# Fitting a minibinder to a Citrobacter FAD-binding protein

The starting design is a 94-residue minibinder that lies against exposed strands of its target, a Citrobacter protein containing an FAD/NAD(P)-binding domain of the urate hydroxylase HpyO/Asp monooxygenase CreE-like type.

Target sequence: MKKTTVAIIGMGPRGLSILERICAQHAQRKQNEHINIVIVDKNAMGVGAHSLSQPDHLLVNTVACQITLFGDATVKNAGSFRSGPCFHQWANEQGYKNVDGRYLKDVAGKPIDANDYLPRRLLGEYLNWFYHEIIKSLPDNISVTQINQQANNILIQDDAKSIIVLEDSQRVVADYVYLTTGHSDNAKTFDDHLVERFIANNYKKNERLDYYSTPYPINNLNKITAESNVIVQGIGLTAYDVISQLTIGRGGKFSREDGELRYHPSGKEPGIFIYST

Starting binder sequence: GIISINFFGLFEIEIDPDDFSEDELPILKFNLFYKLKKGFGLSNVTLLFDKKDKTLTIFISNDDGFLEITIDIDDPDDDYFIDIEVDDDGKFFF

All structures here are computed models, so every effect on binding is a prediction and not a measurement.

The binder's second strand pairs with the target backbone at Arg171, and its third strand pairs at target Val144 and Gln146. Binder Phe33 and Phe40 rest against Ile135 in a target helix, while binder Lys35 forms a salt bridge with target Asp140. Each trial makes one mutation in the binder and compares the variant with the parent sequence, the best design up to that point.

## Trial 1: Leu32Ile

Leu32, in the binder's third strand, packs against target Thr145. With isoleucine in its place, the variant ranks higher, and the mutation is kept.

Ile32 only grazes target Val144 and Thr145, so the contacts do not explain the gain. Side chains branched at the beta carbon favor strands, and isoleucine may steady this segment for pairing.

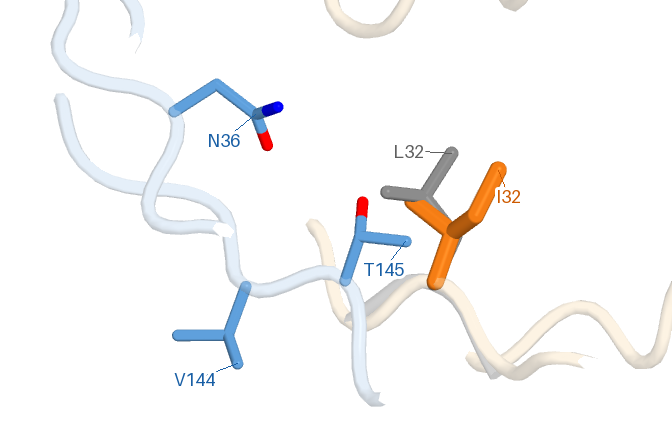
Leu32Ile is shown near target Asn36, Val144 and Thr145, with the old side chain gray, the new one orange and target residues blue. Each close-up shows one of several predicted models, with close polar atoms joined by dashes; the text counts only contacts that most of the models share.

## Trial 2: Asn31His

The neighboring binder residue, Asn31, hydrogen-bonds backbone to backbone with target Gln146. The histidine variant underperforms badly in silico and is discarded.

It has no reliable modeled pose from which to read new contacts. Histidine could make the same backbone bond in principle, so its bulkier ring may fit poorly beside the paired strands.

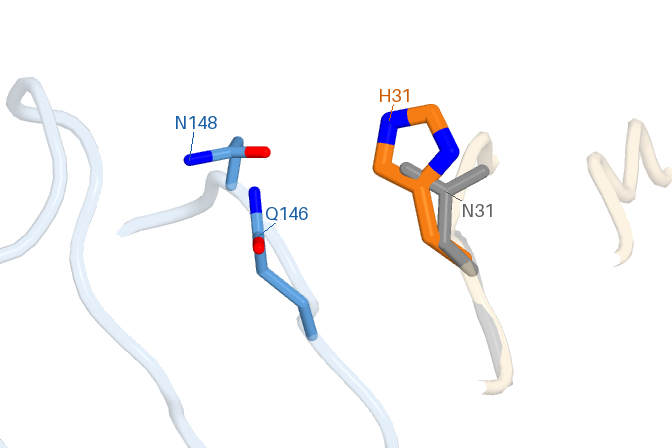
Asn31His is shown with target Gln146 and Asn148.

## Trial 3: Phe11Thr

Phe11, in the binder's second strand, covers a largely nonpolar patch of target Val38, Thr145, Ile147 and Val172. Predicted binding is improved by threonine, which joins the parent sequence.

Thr11 still packs against target Thr145 and now hydrogen-bonds to it and to target Asn36. Binder Glu12 gains backbone pairing and packing with target Val173, and binder Leu10 gains a backbone bond to target Lys3, although binder Ile13 loses contact with target Gln170. The smaller, polar side chain probably lets the strand settle into more extensive pairing.

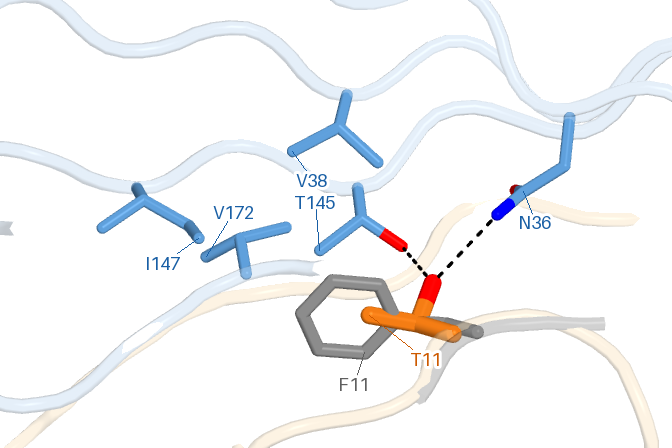
Phe11Thr is shown with target Asn36, Val38, Thr145, Ile147 and Val172.

## Trial 4: Phe33Arg

Phe33, in the binder's third strand, packs against target Ile135, Val144 and Gln146 and pairs with the backbone of Val144. Arginine here is far inferior by the score, so phenylalanine stays.

Arg33 keeps the backbone bond and touches target Ile135 and Leu138, but loses the packing on Val144 and Gln146. A flexible, charged chain seems a poor substitute for a ring in this mostly hydrophobic space between helix and strand.

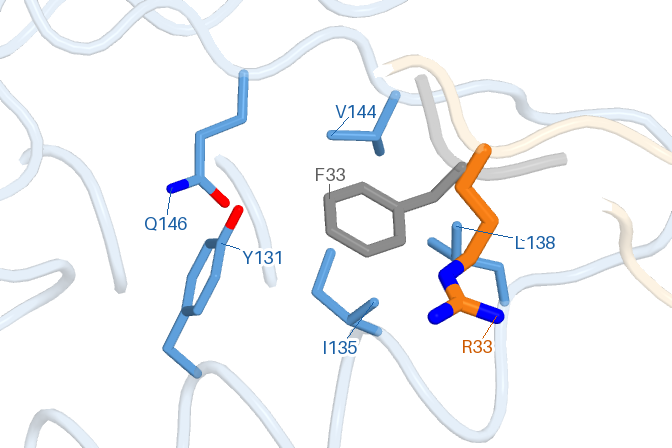
Phe33Arg is shown among target Tyr131, Ile135, Leu138, Val144 and Gln146.

## Trial 5: Glu14Asp

Glu14, in the binder's second strand, pairs with the backbone of target Arg171 and leans on target Val173. Shortening it to aspartate leaves predicted binding essentially unchanged, and the parent sequence stands.

Asp14 preserves the backbone bond but no longer packs against Val173. Glutamate's contact with that valine apparently contributes little.

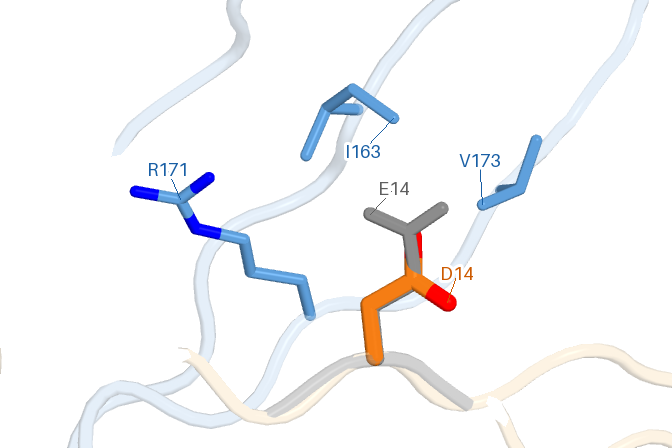
Glu14Asp is shown with target Ile163, Arg171 and Val173.

## Trial 6: Leu10Met

Leu10, in the binder's second strand, packs against target His34 and Asn36, and its backbone hydrogen-bonds to target Lys3 and Asn36. The methionine variant ranks much lower and is dropped.

Met10 retains the packing and also reaches target Ser143, but the backbone bonds disappear. The longer, unbranched side chain may pull the main chain out of position, a cost that extra surface contact does not repay.

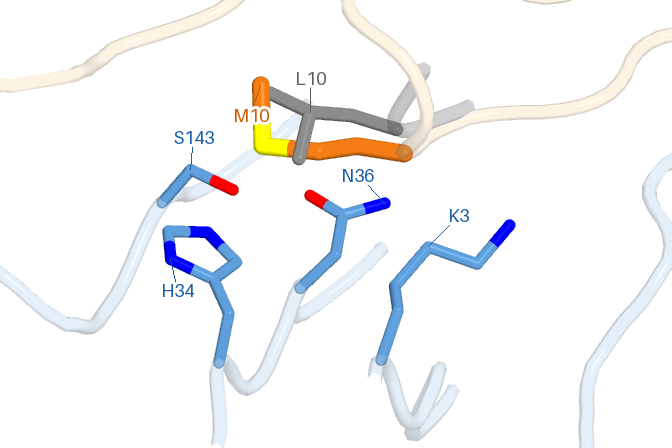
Leu10Met is shown with target Lys3, His34, Asn36 and Ser143.

## Trial 7: Lys29Ile

Lys29, in the binder's third strand, only brushes target Asn148. With isoleucine, predicted binding is sharply reduced, and lysine is retained.

The variant cannot be placed on the target with confidence, and the loss of so faint a contact does not explain why. Lysine may matter through its charge or its effect on the binder's own fold.

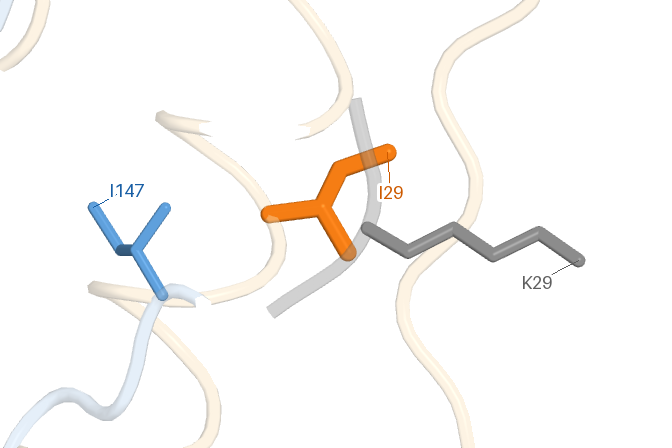
Lys29Ile is shown near target Ile147, with the variant laid onto the earlier design's pose.

## Trial 8: Glu14Leu

Binder Glu14 still pairs with the backbone of target Arg171 and touches target Val173. Leucine outperforms it in silico and is carried forward.

Leu14 keeps the backbone bond and packs against both Arg171 and Val173, while binder Asp16 gains a salt bridge with Arg171. Since the two acidic residues perform alike here, the gain plausibly comes from a nonpolar side chain that suits the valine and the arginine's hydrocarbon stem. The arginine's charged tip remains available to other partners.

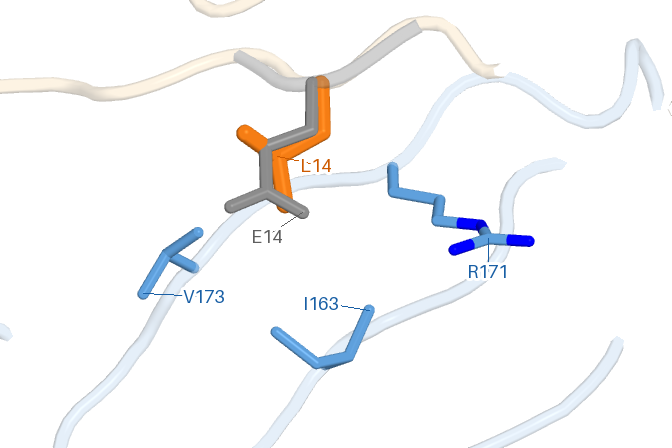
Glu14Leu is shown with target Ile163, Arg171 and Val173.

## Trial 9: Phe33Asn

Binder Phe33, whose ring contacts target Ile135, Val144 and Gln146, now becomes asparagine. The result is inferior by the score and is not kept.

Asn33 holds the backbone bond to Val144, but packs only against Ile135. Both a long and a short polar replacement thus lose the packing on Val144 and Gln146, suggesting that this site needs hydrophobic bulk as well as strand pairing.

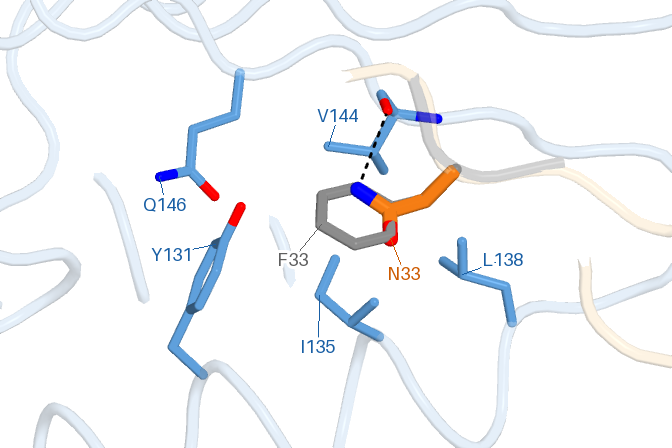
Phe33Asn is shown among target Tyr131, Ile135, Leu138, Val144 and Gln146.

## Trial 10: Ile15Glu

Ile15, in the binder's second strand, rests against target Gln170. Glutamate causes a large drop in rank, leaving the parent sequence in place.

No dependable pose emerges. The mutation may put a charge where nonpolar packing is needed, and the acidic target residues Glu167 and Asp168 could add repulsion.

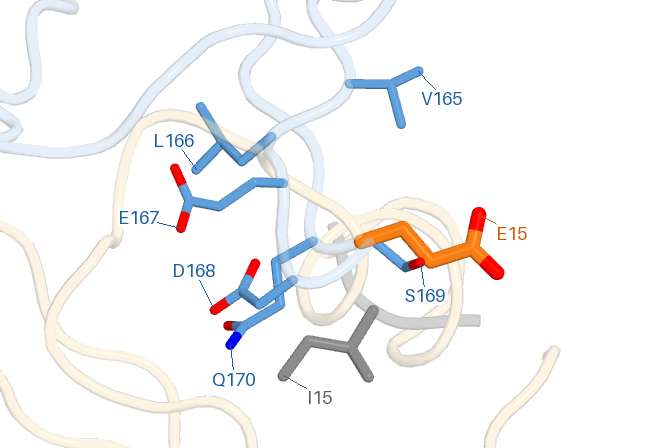
Ile15Glu is shown beside target Val165 through Gln170, with the variant laid onto the earlier design's pose.

## Trial 11: Asp19Ser

Asp19, in a binder loop, forms a salt bridge with target Arg171. Predicted binding is greatly reduced with serine, so aspartate remains.

Ser19 makes only glancing contact with target Ser169 and Arg171, and binder Lys35 also loses its packing against target Asp140. A neutral hydroxyl cannot replace the charge pairing, which probably helps anchor the loop.

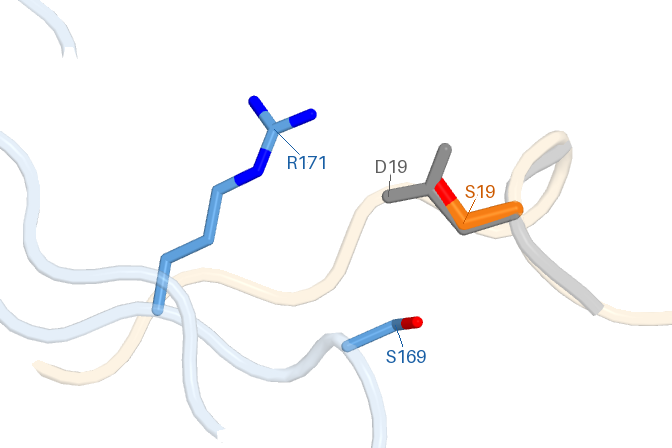
Asp19Ser is shown with target Ser169 and Arg171.

## Trial 12: Phe20Ser

Phe20, next along the same binder loop, packs against target Ser169. The serine variant is far inferior by the score and is set aside.

Ser20 has no persistent contact with the target, and the distant backbone bond from binder Leu10 to target Lys3 is lost. The ring may therefore help position the binder as a whole.

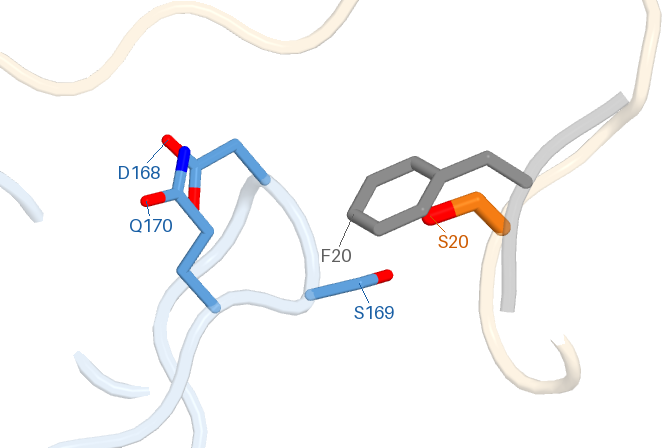
Phe20Ser is shown with target Asp168, Ser169 and Gln170.

## Trial 13: Leu28Ala

Leu28, in the binder's third strand, sits against target Gln149, Leu166 and Gln170. Alanine underperforms by a wide margin in silico, and leucine stays.

Ala28 loses Leu166 and only skims target Gln149, Asp168 and Gln170. Binder Ile13 gains contact with target Gln170, and binder Phe40 with target Leu138, but these apparently cannot compensate for the space a methyl group leaves unfilled.

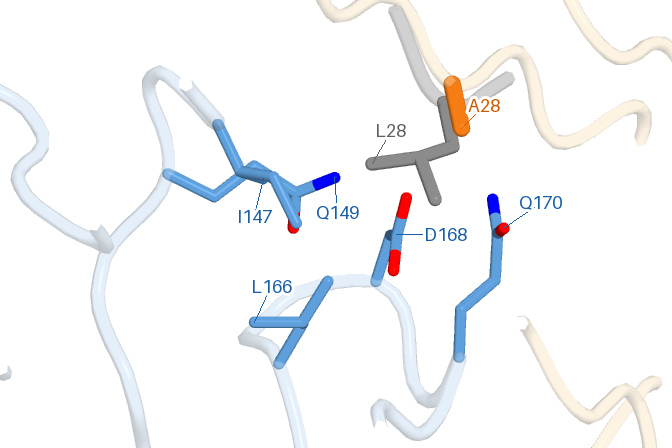
Leu28Ala is shown with target Ile147, Gln149, Leu166, Asp168 and Gln170.

## Trial 14: Phe40Arg

Phe40, in the binder's fourth strand, packs against Ile135 on the target helix. The arginine variant ranks higher and becomes the parent sequence.

Arg40 trades that packing for a hydrogen bond to the backbone of target Lys136. Carbonyl oxygens near the end of a helix often lack partners, and arginine's long, positively charged side chain is well suited to reach one, which may explain the gain.

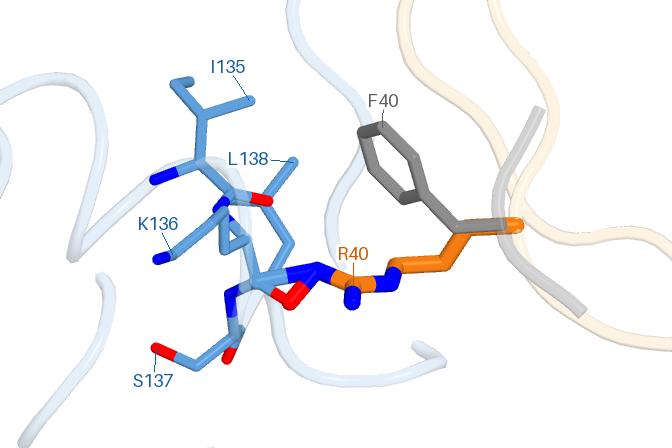
Phe40Arg is shown with target Ile135, Lys136, Ser137 and Leu138.

## The resulting design

The best design carries Phe11Thr + Glu14Leu + Leu32Ile + Phe40Arg. It ranks far higher than the starting design, and its interface is predicted with confidence.

Final binder sequence: GIISINFFGLTEILIDPDDFSEDELPILKFNIFYKLKKGRGLSNVTLLFDKKDKTLTIFISNDDGFLEITIDIDDPDDDYFIDIEVDDDGKFFF

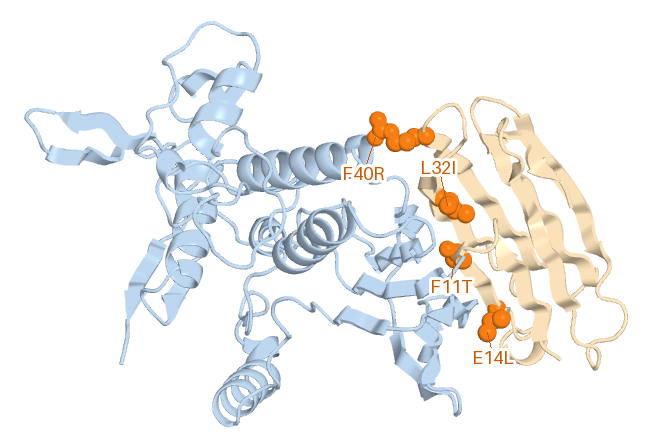
The whole final complex is shown with the target pale blue, the binder pale orange and the side chains that differ from the start as orange spheres.

## What this target wants from a binder

The predictions favor a binder that pairs with the target backbone along two edges: binder positions 12 and 14 with target Val173 and Arg171, and positions 31 and 33 with target Gln146 and Val144. Binder Leu10 adds backbone bonds to target Lys3 and Asn36, and isoleucine is preferred to leucine at binder position 32.

Around this framework, the models favor substantial hydrophobic side chains on the binder: Phe33 against target Ile135 and Val144, Leu28 against target Leu166, Leu14 against target Val173, and Ile15 and Phe20 against target Gln170 and Ser169. Polar groups do well where they have specific partners. These include a small hydroxyl at binder position 11 for target Asn36 and Thr145, acidic residues at 16 and 19 for target Arg171, and arginine at 40 for the backbone of target Lys136.

The changes predicted to hurt are polar residues at binder positions 15, 20 or 33, a small residue at 28, and loss of the charge at 19. Methionine at 10, isoleucine at 29 and histidine at 31 are also disfavored, so even a conservative swap or a lightly engaged position deserves caution.